Redesigning a Nanobody Against a HicB-like Antitoxin, One Mutant at a Time

The target is a HicB-like antitoxin domain-containing protein from Exiguobacterium, and the sequence used here may be one domain of it. In toxin-antitoxin systems of this family, the HicB protein typically neutralizes a toxin partner called HicA. The binder is a nanobody, a single antibody domain that reaches its target mainly through three loops, CDR1, CDR2 and CDR3.

Target sequence: MQKFKYYAVITPDLEDGGFLVRFPDLENVYTEGETLLESVKHAEEVLESMLEVMIDYNDEFSPPSPVSEITIAEGESLVAVEVNVTPKGTTGDFRR
Starting binder sequence: EVQLVESGGGLVQAGGSLRLSCVASGITISTNFLAWYRQPPGNERDWVATIYYRATMYADSVKGRFTVSRDNAKNTLYLQMNSLEPEDTATYYCWDRRNRIWGQGTLVTVSS

Predicted structure:
């Protein structure tokens, strides 16, 4: 089990409603939610899930930036997201 | 019972296209982290693409050629494969992270 902490930026989706979630340090990891609280929950799930995939397949990914290096626009929220990853379970036991 | 069933595989010439389907039962795919993996003959299983809500993510080897999507009304995950190459020959599997389950796979053979 390994602990990871990344900042997520949550933006109101003015066109479709709800909220969009992005990770400044992980450009290919994002999600959405209907409410701000749901968006935080989805951010935790997608971060844990995608880190698990990347670690199991030895993909490289950026380390987290300090909060001082992250710029957000008016109306956006910045959330610290902490997850625990246990890499051995992502792909299942298909090779056996 | 939770099941994933892939279909749409077959023989296709290089440069061609196929769309794979993964029909889910016992779960609602709209809220799950879902993925496509593939296993080339004689090789290990490789990650291909994932979808979670509107987020889609792709392995570098397929980026720009493959598109993952889903139809929530049909509870079905899709993989649109364009510009197929012989190296894409593999058995393709869908995977649901929440339940840690795999489909039985569908074979794609790309001839040169």
């Amino acid at each position: 089990m390994q602990k990871f902490k990344y900042y997520a930026v949550i933006t109101p989706d003015l066109e479709d409603g709800g909220f969009l979630v992005r990770f400044p340090d992980l450009e290919n990891v994002y999600t959405e939610g209907e409410t701000l609280l749901e968006s935080v929950k989805h951010a935790e799930e997608v971060l844990e899930s995608m880190l698990e995939v990347m670690i199991d397949y030895n993909d490289e990914f950026s380390p987290p930036s300090p909060v001082s290096e992250i710029t957000i626009a008016e109306g956006e929220s910045l959330v610290a997201v902490e997850v625990n990853v246990t890499p051995k379970g992502t792909t299942g036991d298909f090779r056996r | 019972e939770v099941q994933l069933v892939e279909s749409g595989g077959g023989l296709v010439q290089a440069g061609g296209s196929l769309r794979l389907s993964c029909v889910a039962s016992g779960i609602t795919i709209s809220t799950n982290f879902l993925a496509w993996y593939r296993q080339p003959p004689g090789n290990e299983r490789d990650w291909v693409a994932t979808i979670y809500y509107r987020a889609t993510m792709y392995a570098d080897s397929v980026k720009g050629r493959f598109t993952v999507s889903r139809d929530n009304a049909k509870n079905t995950l899709y993989l649109q494969m364009n510009s197929l190459e012989p190296e894409d020959t593999a058995t393709y599997y869908c995977w649901d992270r929440r339940n840690r389950i795999w489909g039985q796979g569908t074979l794609v053979t790309v001839s040169s």

Residues are numbered sequentially along each chain, so the binder's numbers do not follow an antibody numbering scheme. The structures and the binding outcomes below are all computed from predicted interfaces; nothing here has been measured.

The site on the target combines three kinds of surface. A helix presents His42, Glu45, Val46, Glu48, Ser49, Met50, Glu52, Val53 and Tyr57, a mix of acidic and greasy side chains. Beside it lies a strand with Tyr30, Thr31 and Glu32, next to a loop holding Asn28. Further along, Phe94 sits in another loop. In the starting model, the binder's CDR1 and CDR2 cover the helix and strand, while Arg97 and Arg100 of CDR3 pair with the helix's acids. Framework residues Arg45, Tyr93 and Trp102 touch Phe94. Each mutant below is built from the best design so far and compared with it.

1. The first mutant carries Phe33→Met. Phe33 sits in CDR1, where its ring rests against the target's Ser49, Met50 and Val53. As a result of Phe33→Met, predicted affinity decreases, and the starting design remains the best so far. The model gives no reliable placement for Met33, so its contacts cannot be read. One possible reason is that a flexible chain replaces the flat, rigid ring.

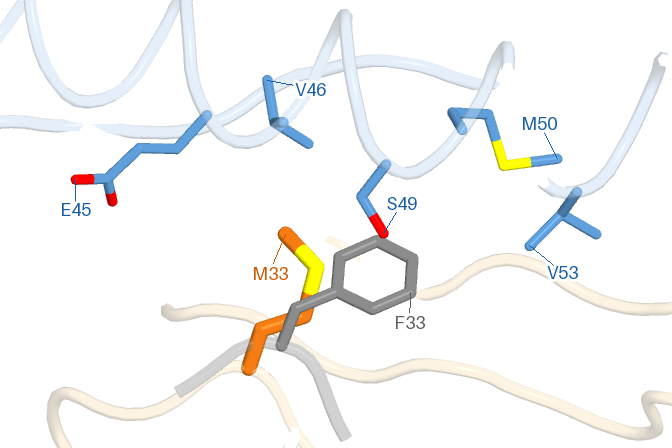
Close-up of Phe33→Met, with the old side chain gray, the new one orange and the target's Glu45, Val46, Ser49, Met50 and Val53 blue. The close-ups each come from a single predicted structure, whose polar contacts are dashed; a bond that most other predictions lack is treated as absent in the text.

2. The next mutant has Tyr53→Lys in CDR2. Tyr53 lies against the target's Glu32 and His42 and hydrogen-bonds to His42. Relative to the best design so far, Tyr53→Lys makes the modelled interaction with the target much weaker, so the change is dropped. Lys53 has no dependable position in the model. Losing the aromatic ring beside His42 is a likely cause, and the new positive charge does not appear to make up for it.

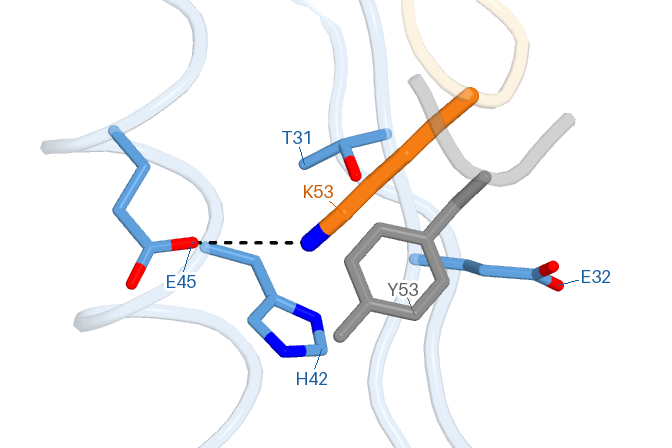
Close-up of Tyr53→Lys near the target's Thr31, Glu32, His42 and Glu45.

3. Here the change is Arg54→Pro, also in CDR2. Arg54 forms salt bridges with the target's Asp13, Asp16 and Glu32, and also lies against Glu32. If Arg54→Pro is engineered into this binder, the target is expected to find it a looser partner, and the best design so far stays as it is. Pro54 is not placed with confidence. Proline carries no charge, so the loss of attraction to those three acids probably contributes.

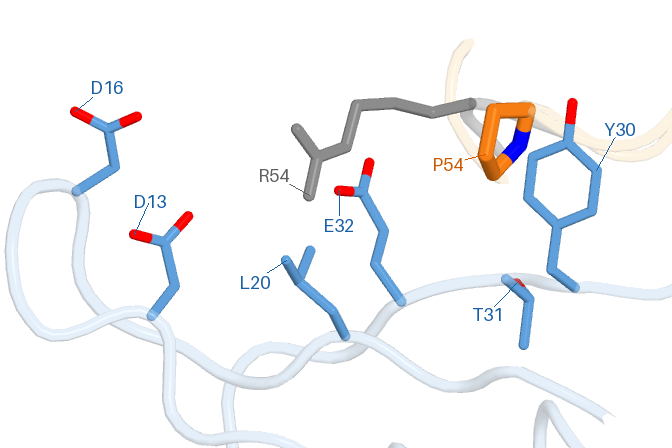
Close-up of Arg54→Pro, with the target's Asp13, Asp16, Leu20, Tyr30, Thr31 and Glu32.

4. This mutant tests Ala55→Phe. Ala55 is a small CDR2 residue whose side chain meets Tyr30 on the target's strand. Judged against the best design so far, the Ala55→Phe mutant's predicted hold on the target is far looser, and the change is not kept. The model cannot settle where Phe55 goes. A large ring may simply be too bulky for a spot that alanine fills.

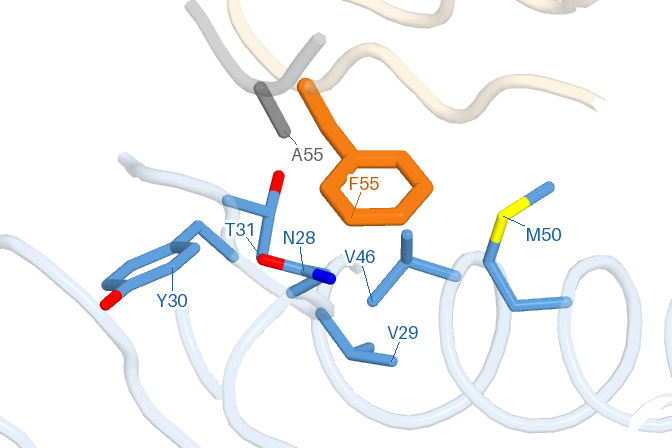
Close-up of Ala55→Phe beside the target's Asn28, Val29, Tyr30, Thr31, Val46 and Met50.

5. Position 33 returns with Phe33→Trp, which exchanges one aromatic side chain for a larger one facing the target's Ser49, Met50 and Val53. Entry — Phe33→Trp, binder against the target: by prediction, a large regression from the best design so far. Phe33 therefore stays. No trustworthy contacts emerge for Trp33. Since the aromatic character is retained, the extra size is the more likely problem.

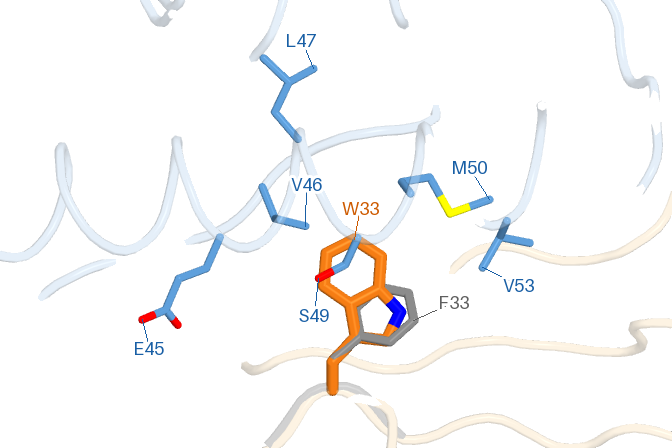
Close-up of Phe33→Trp laid onto the earlier design's pose, with the target's Glu45, Val46, Leu47, Ser49, Met50 and Val53.

6. Ala55→Tyr puts a different ring at position 55, this one with a hydroxyl group. The alanine it replaces still touches only the target's Tyr30. As a result of Ala55→Tyr, predicted affinity decreases sharply, and Ala55 is retained. As with Phe55, the new side chain lacks a reliable pose. The hydroxyl does not rescue the aromatic ring, which again suggests that bulk is the difficulty.

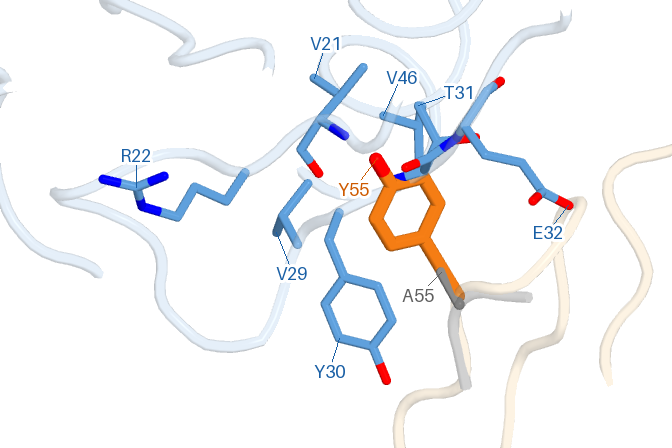
Close-up of Ala55→Tyr laid onto the earlier design's pose, with the target's Val21, Arg22, Val29, Tyr30, Thr31, Glu32 and Val46.

7. The change is now Met57→Gln, near the end of CDR2. Met57 makes greasy contact with the target's Asn28, Val29 and Met50. Relative to the best design so far, Met57→Gln makes the modelled interaction with the target stronger, so this mutant becomes the new best. Gln57 keeps its contact with Asn28 and Met50, gives up Val29, and hydrogen-bonds through its side chain to the backbone of Asn28. That polar link plausibly outweighs the lost greasy contact.

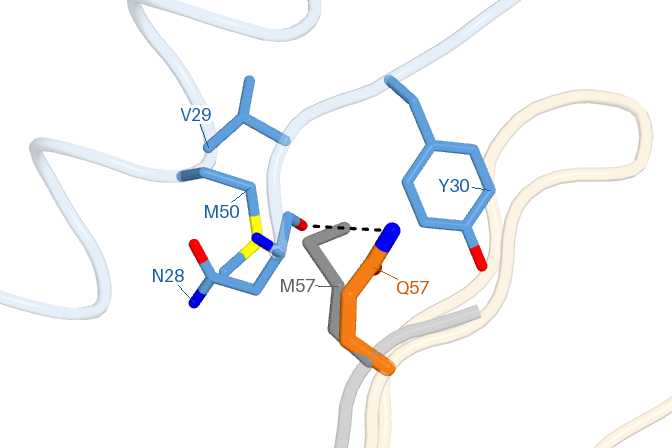
Close-up of Met57→Gln with the target's Asn28, Val29, Tyr30 and Met50.

8. With Gln57 in place, Phe33→Thr swaps the CDR1 ring for a small polar side chain. Phe33 still covers the target's Ser49, Met50 and Val53. If Phe33→Thr is engineered into this binder, the target is expected to find it a tighter partner, and the change is carried forward. Thr33 gives up those contacts and hydrogen-bonds to Glu45. Elsewhere, Arg97 gains a salt bridge with Glu45 and Ala55 reaches Thr31, while Tyr52, Tyr53 and Gln57 each lose a contact. A small polar group probably suits the space near Glu45.

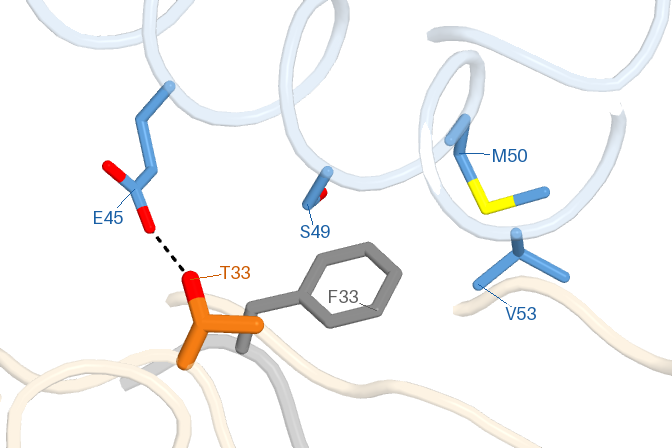
Close-up of Phe33→Thr with the target's Glu45, Ser49, Met50 and Val53.

9. Tyr52→Ala trims a large CDR2 side chain to a stub. Tyr52 now lies across the target's His42, Glu45 and Val46. Judged against the best design so far, the Tyr52→Ala mutant's predicted hold on the target is far looser, so Tyr52 remains. Ala52 has no well-defined contacts in the model. Alanine is probably too small to cover the helix surface that the tyrosine ring covers.

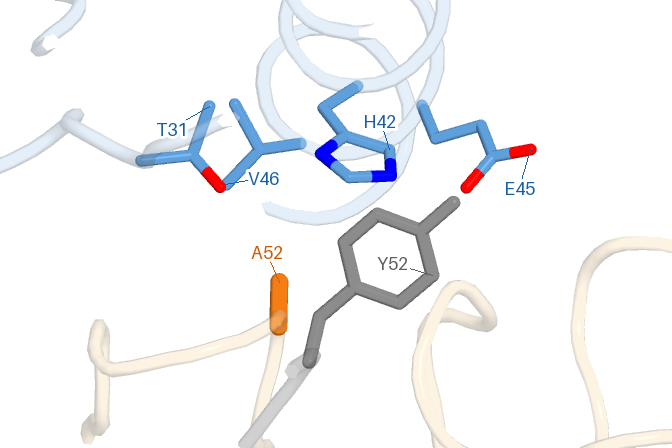
Close-up of Tyr52→Ala with the target's Thr31, His42, Glu45 and Val46.

10. Three changes arrive together: Thr33→Arg, Tyr52→Phe and Tyr53→Phe. Thr33 hydrogen-bonds to the target's Glu45, Tyr52 covers His42, Glu45 and Val46, and Tyr53 rests on His42. Entry — Thr33→Arg with Tyr52→Phe and Tyr53→Phe, binder against the target: by prediction, a large regression from the best design so far. All three are dropped. None of the new side chains is placed reliably, and the mutant cannot show which change does the harm.

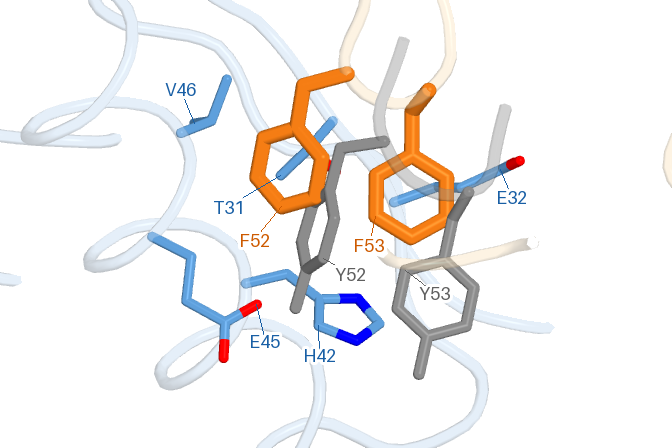
Close-up of Tyr52→Phe and Tyr53→Phe with the target's Thr31, Glu32, His42, Glu45 and Val46.

11. Gln57→Tyr revisits the end of CDR2. In the current model Gln57 keeps only its contact with the target's Met50. As a result of Gln57→Tyr, predicted affinity decreases sharply, and Gln57 stays. Tyr57 of the binder finds no dependable pose. Its ring is much bulkier than the glutamine side chain, which may be more than this position can accommodate.

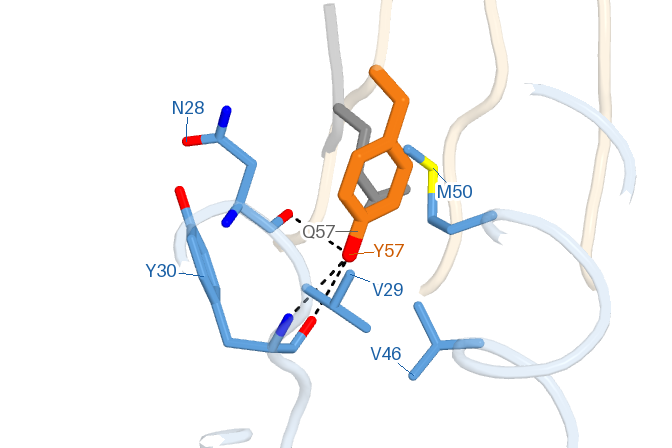
Close-up of Gln57→Tyr with the target's Asn28, Val29, Tyr30, Val46 and Met50.

12. Tyr53→Gly removes the side chain at position 53 altogether. At this stage Tyr53 rests on the target's His42. Relative to the best design so far, Tyr53→Gly makes the modelled interaction with the target much weaker, and the change is set aside. The model offers no confident position for Gly53. With no side chain, glycine cannot replace the ring's contact with His42, the likeliest reason for the drop.

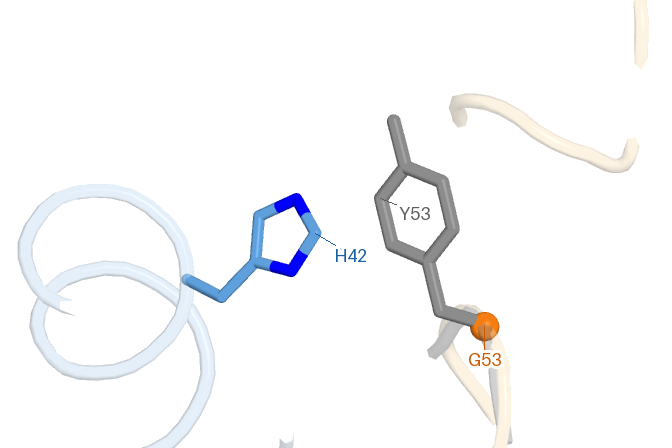
Close-up of Tyr53→Gly laid onto the earlier design's pose, with the target's His42.

13. Tyr52→Phe now appears alone, removing a single hydroxyl group from the residue that covers the target's His42, Glu45 and Val46. If Tyr52→Phe is engineered into this binder, the target is expected to find it a tighter partner, and Phe52 joins the best design so far. It keeps His42 and Glu45 but loses Val46. The ring seems to matter more here than the hydroxyl. This change alone therefore does not account for the failure of the earlier triple mutant.

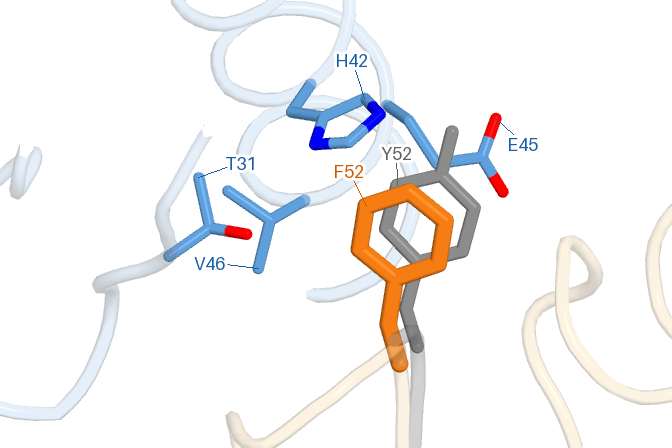
Close-up of Tyr52→Phe with the target's Thr31, His42, Glu45 and Val46.

14. Tyr53→His replaces one aromatic ring with a smaller one that can also hydrogen-bond. Tyr53 is in contact with the target's His42. Judged against the best design so far, the Tyr53→His mutant's predicted hold on the target is neither firmer nor looser, so the best design keeps Tyr53. His53 stays against His42 and adds a hydrogen bond to it. The new bond may be offset by the loss of tyrosine's larger surface.

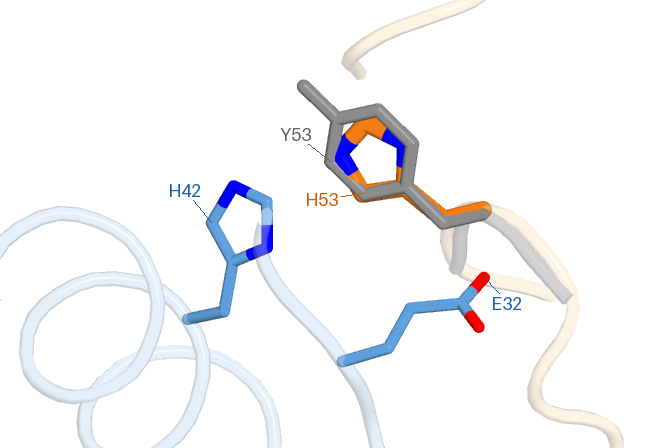
Close-up of Tyr53→His with the target's Glu32 and His42.

15. Thr33→Tyr brings a large ring back to CDR1, this time with a hydroxyl group. Thr33 hydrogen-bonds to the target's Glu45. Entry — Thr33→Tyr, binder against the target: by prediction, a large regression from the best design so far. Thr33 is kept. Tyr33 is not positioned with any certainty. Both residues carry a hydroxyl, so tyrosine's size is the more likely obstacle.

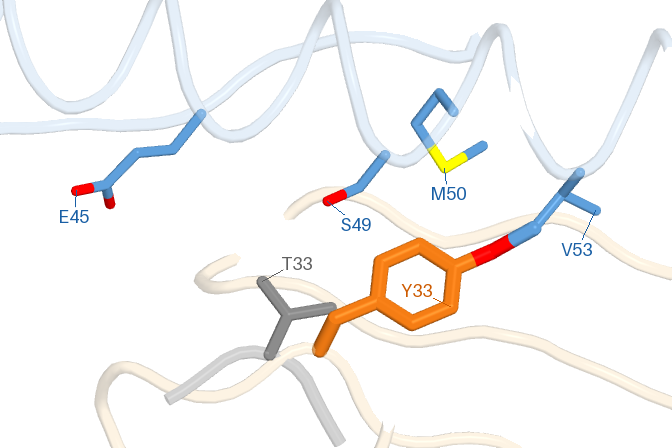
Close-up of Thr33→Tyr with the target's Glu45, Ser49, Met50 and Val53.

16. This mutant combines Tyr53→Pro in CDR2 with Arg97→Lys and Asn99→Gln in CDR3. Tyr53 touches the target's His42; Arg97 forms salt bridges with Glu45, Glu48 and Glu52 and lies against Glu48 and Ser49; Asn99 has no steady contact. As a result of Tyr53→Pro, Arg97→Lys and Asn99→Gln, predicted affinity decreases sharply, and none is kept. Pro53 only grazes His42 and Glu45, Lys97 retains a salt bridge with Glu48 alone, and Gln99 still makes no steady contact. Phe52 also leaves His42, and Trp102 loses Phe94. The weaker charge network probably contributes, but the changes cannot be separated.

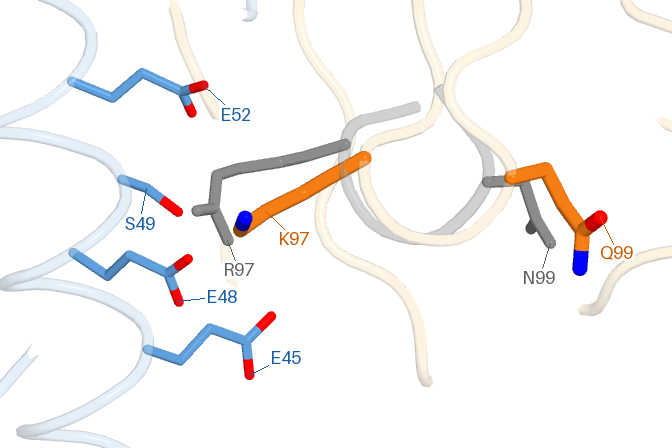
Close-up of Arg97→Lys and Asn99→Gln with the target's Glu45, Glu48, Ser49 and Glu52.

17. Three CDR2 changes come together: Thr50→Asn, Tyr53→His and Ala55→Ser. Thr50 makes only slight contact with the target's Met50, Tyr53 rests on His42, and Ala55 meets Tyr30 and Thr31. Relative to the best design so far, Thr50→Asn with Tyr53→His and Ala55→Ser makes the modelled interaction with the target stronger, and all three are kept. Asn50 settles against Met50, His53 hydrogen-bonds to His42, and Ser55 adds a side-chain hydrogen bond to the backbone of Tyr30. Because His53 made no difference alone, the gain probably depends on Asn50, Ser55 or the combination.

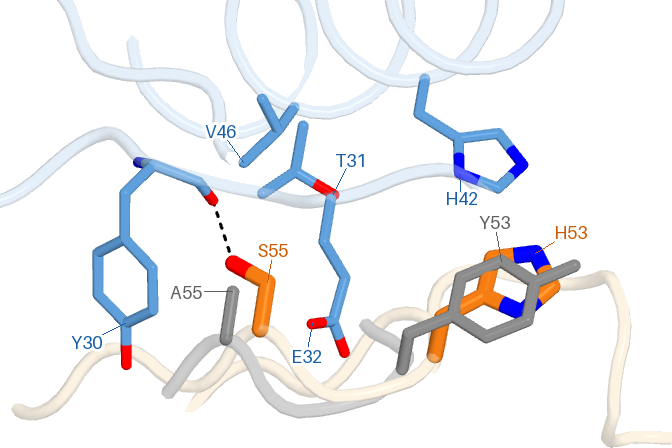
Close-up of Ala55→Ser and Tyr53→His with the target's Tyr30, Thr31, Glu32, His42 and Val46.

This last mutant is the best design overall, and it is predicted to bind far better than the starting nanobody. It differs from the start by Phe33→Thr, Thr50→Asn, Tyr52→Phe, Tyr53→His, Ala55→Ser and Met57→Gln, and its modelled interface is confident.

Final binder sequence: EVQLVESGGGLVQAGGSLRLSCVASGITISTNTLAWYRQPPGNERDWVANIFHRSTQYADSVKGRFTVSRDNAKNTLYLQMNSLEPEDTATYYCWDRRNRIWGQGTLVTVSS

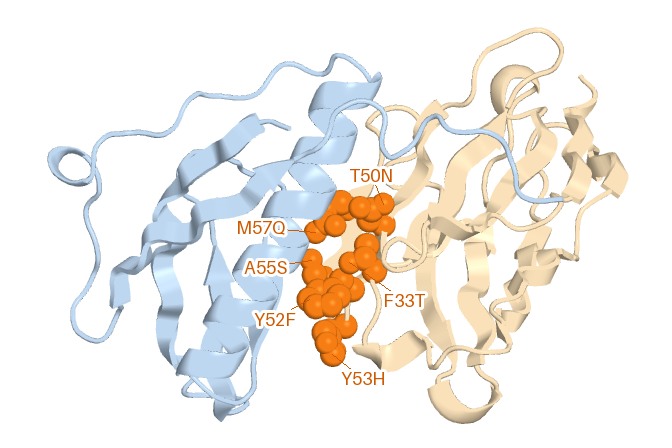
The whole final complex, with the target pale blue, the binder pale orange and the side chains that differ from the start shown as orange spheres.

What does this target want from a binder? The predictions favor close-fitting CDR2 and CDR1 side chains, with positive charge from CDR3 facing the acidic helix. At position 33, small, polar threonine is favored beside Glu45; methionine, tryptophan and tyrosine all fare worse than the residue they replace, and arginine fails in company. Position 52 wants an aromatic ring over His42 and Glu45, with phenylalanine preferred to tyrosine and alanine far too little. Position 53 also favors a ring near His42: tyrosine and histidine are equivalent when compared directly, while lysine and glycine are poor.

Position 55 needs something small against the strand. Phenylalanine and tyrosine are strongly disfavored, and serine looks suitable, though it was tested only alongside other changes. Position 57 favors glutamine over methionine or tyrosine. Asparagine at position 50 is promising, but its own effect is unproven. Arg54 is better kept than replaced by proline, even though the final model shows it resting on Glu32 without the original salt bridges. In CDR3, Arg97 bridges Glu45, Glu48 and Glu52, and Arg100 also pairs with Glu52. Keeping both is a sensible reading of the model, although lysine at 97 was tried only in a group and Arg100 was never changed. Above all, the predictions advise against bulk at positions 33, 55 and 57, and against losing the rings at 52 and 53.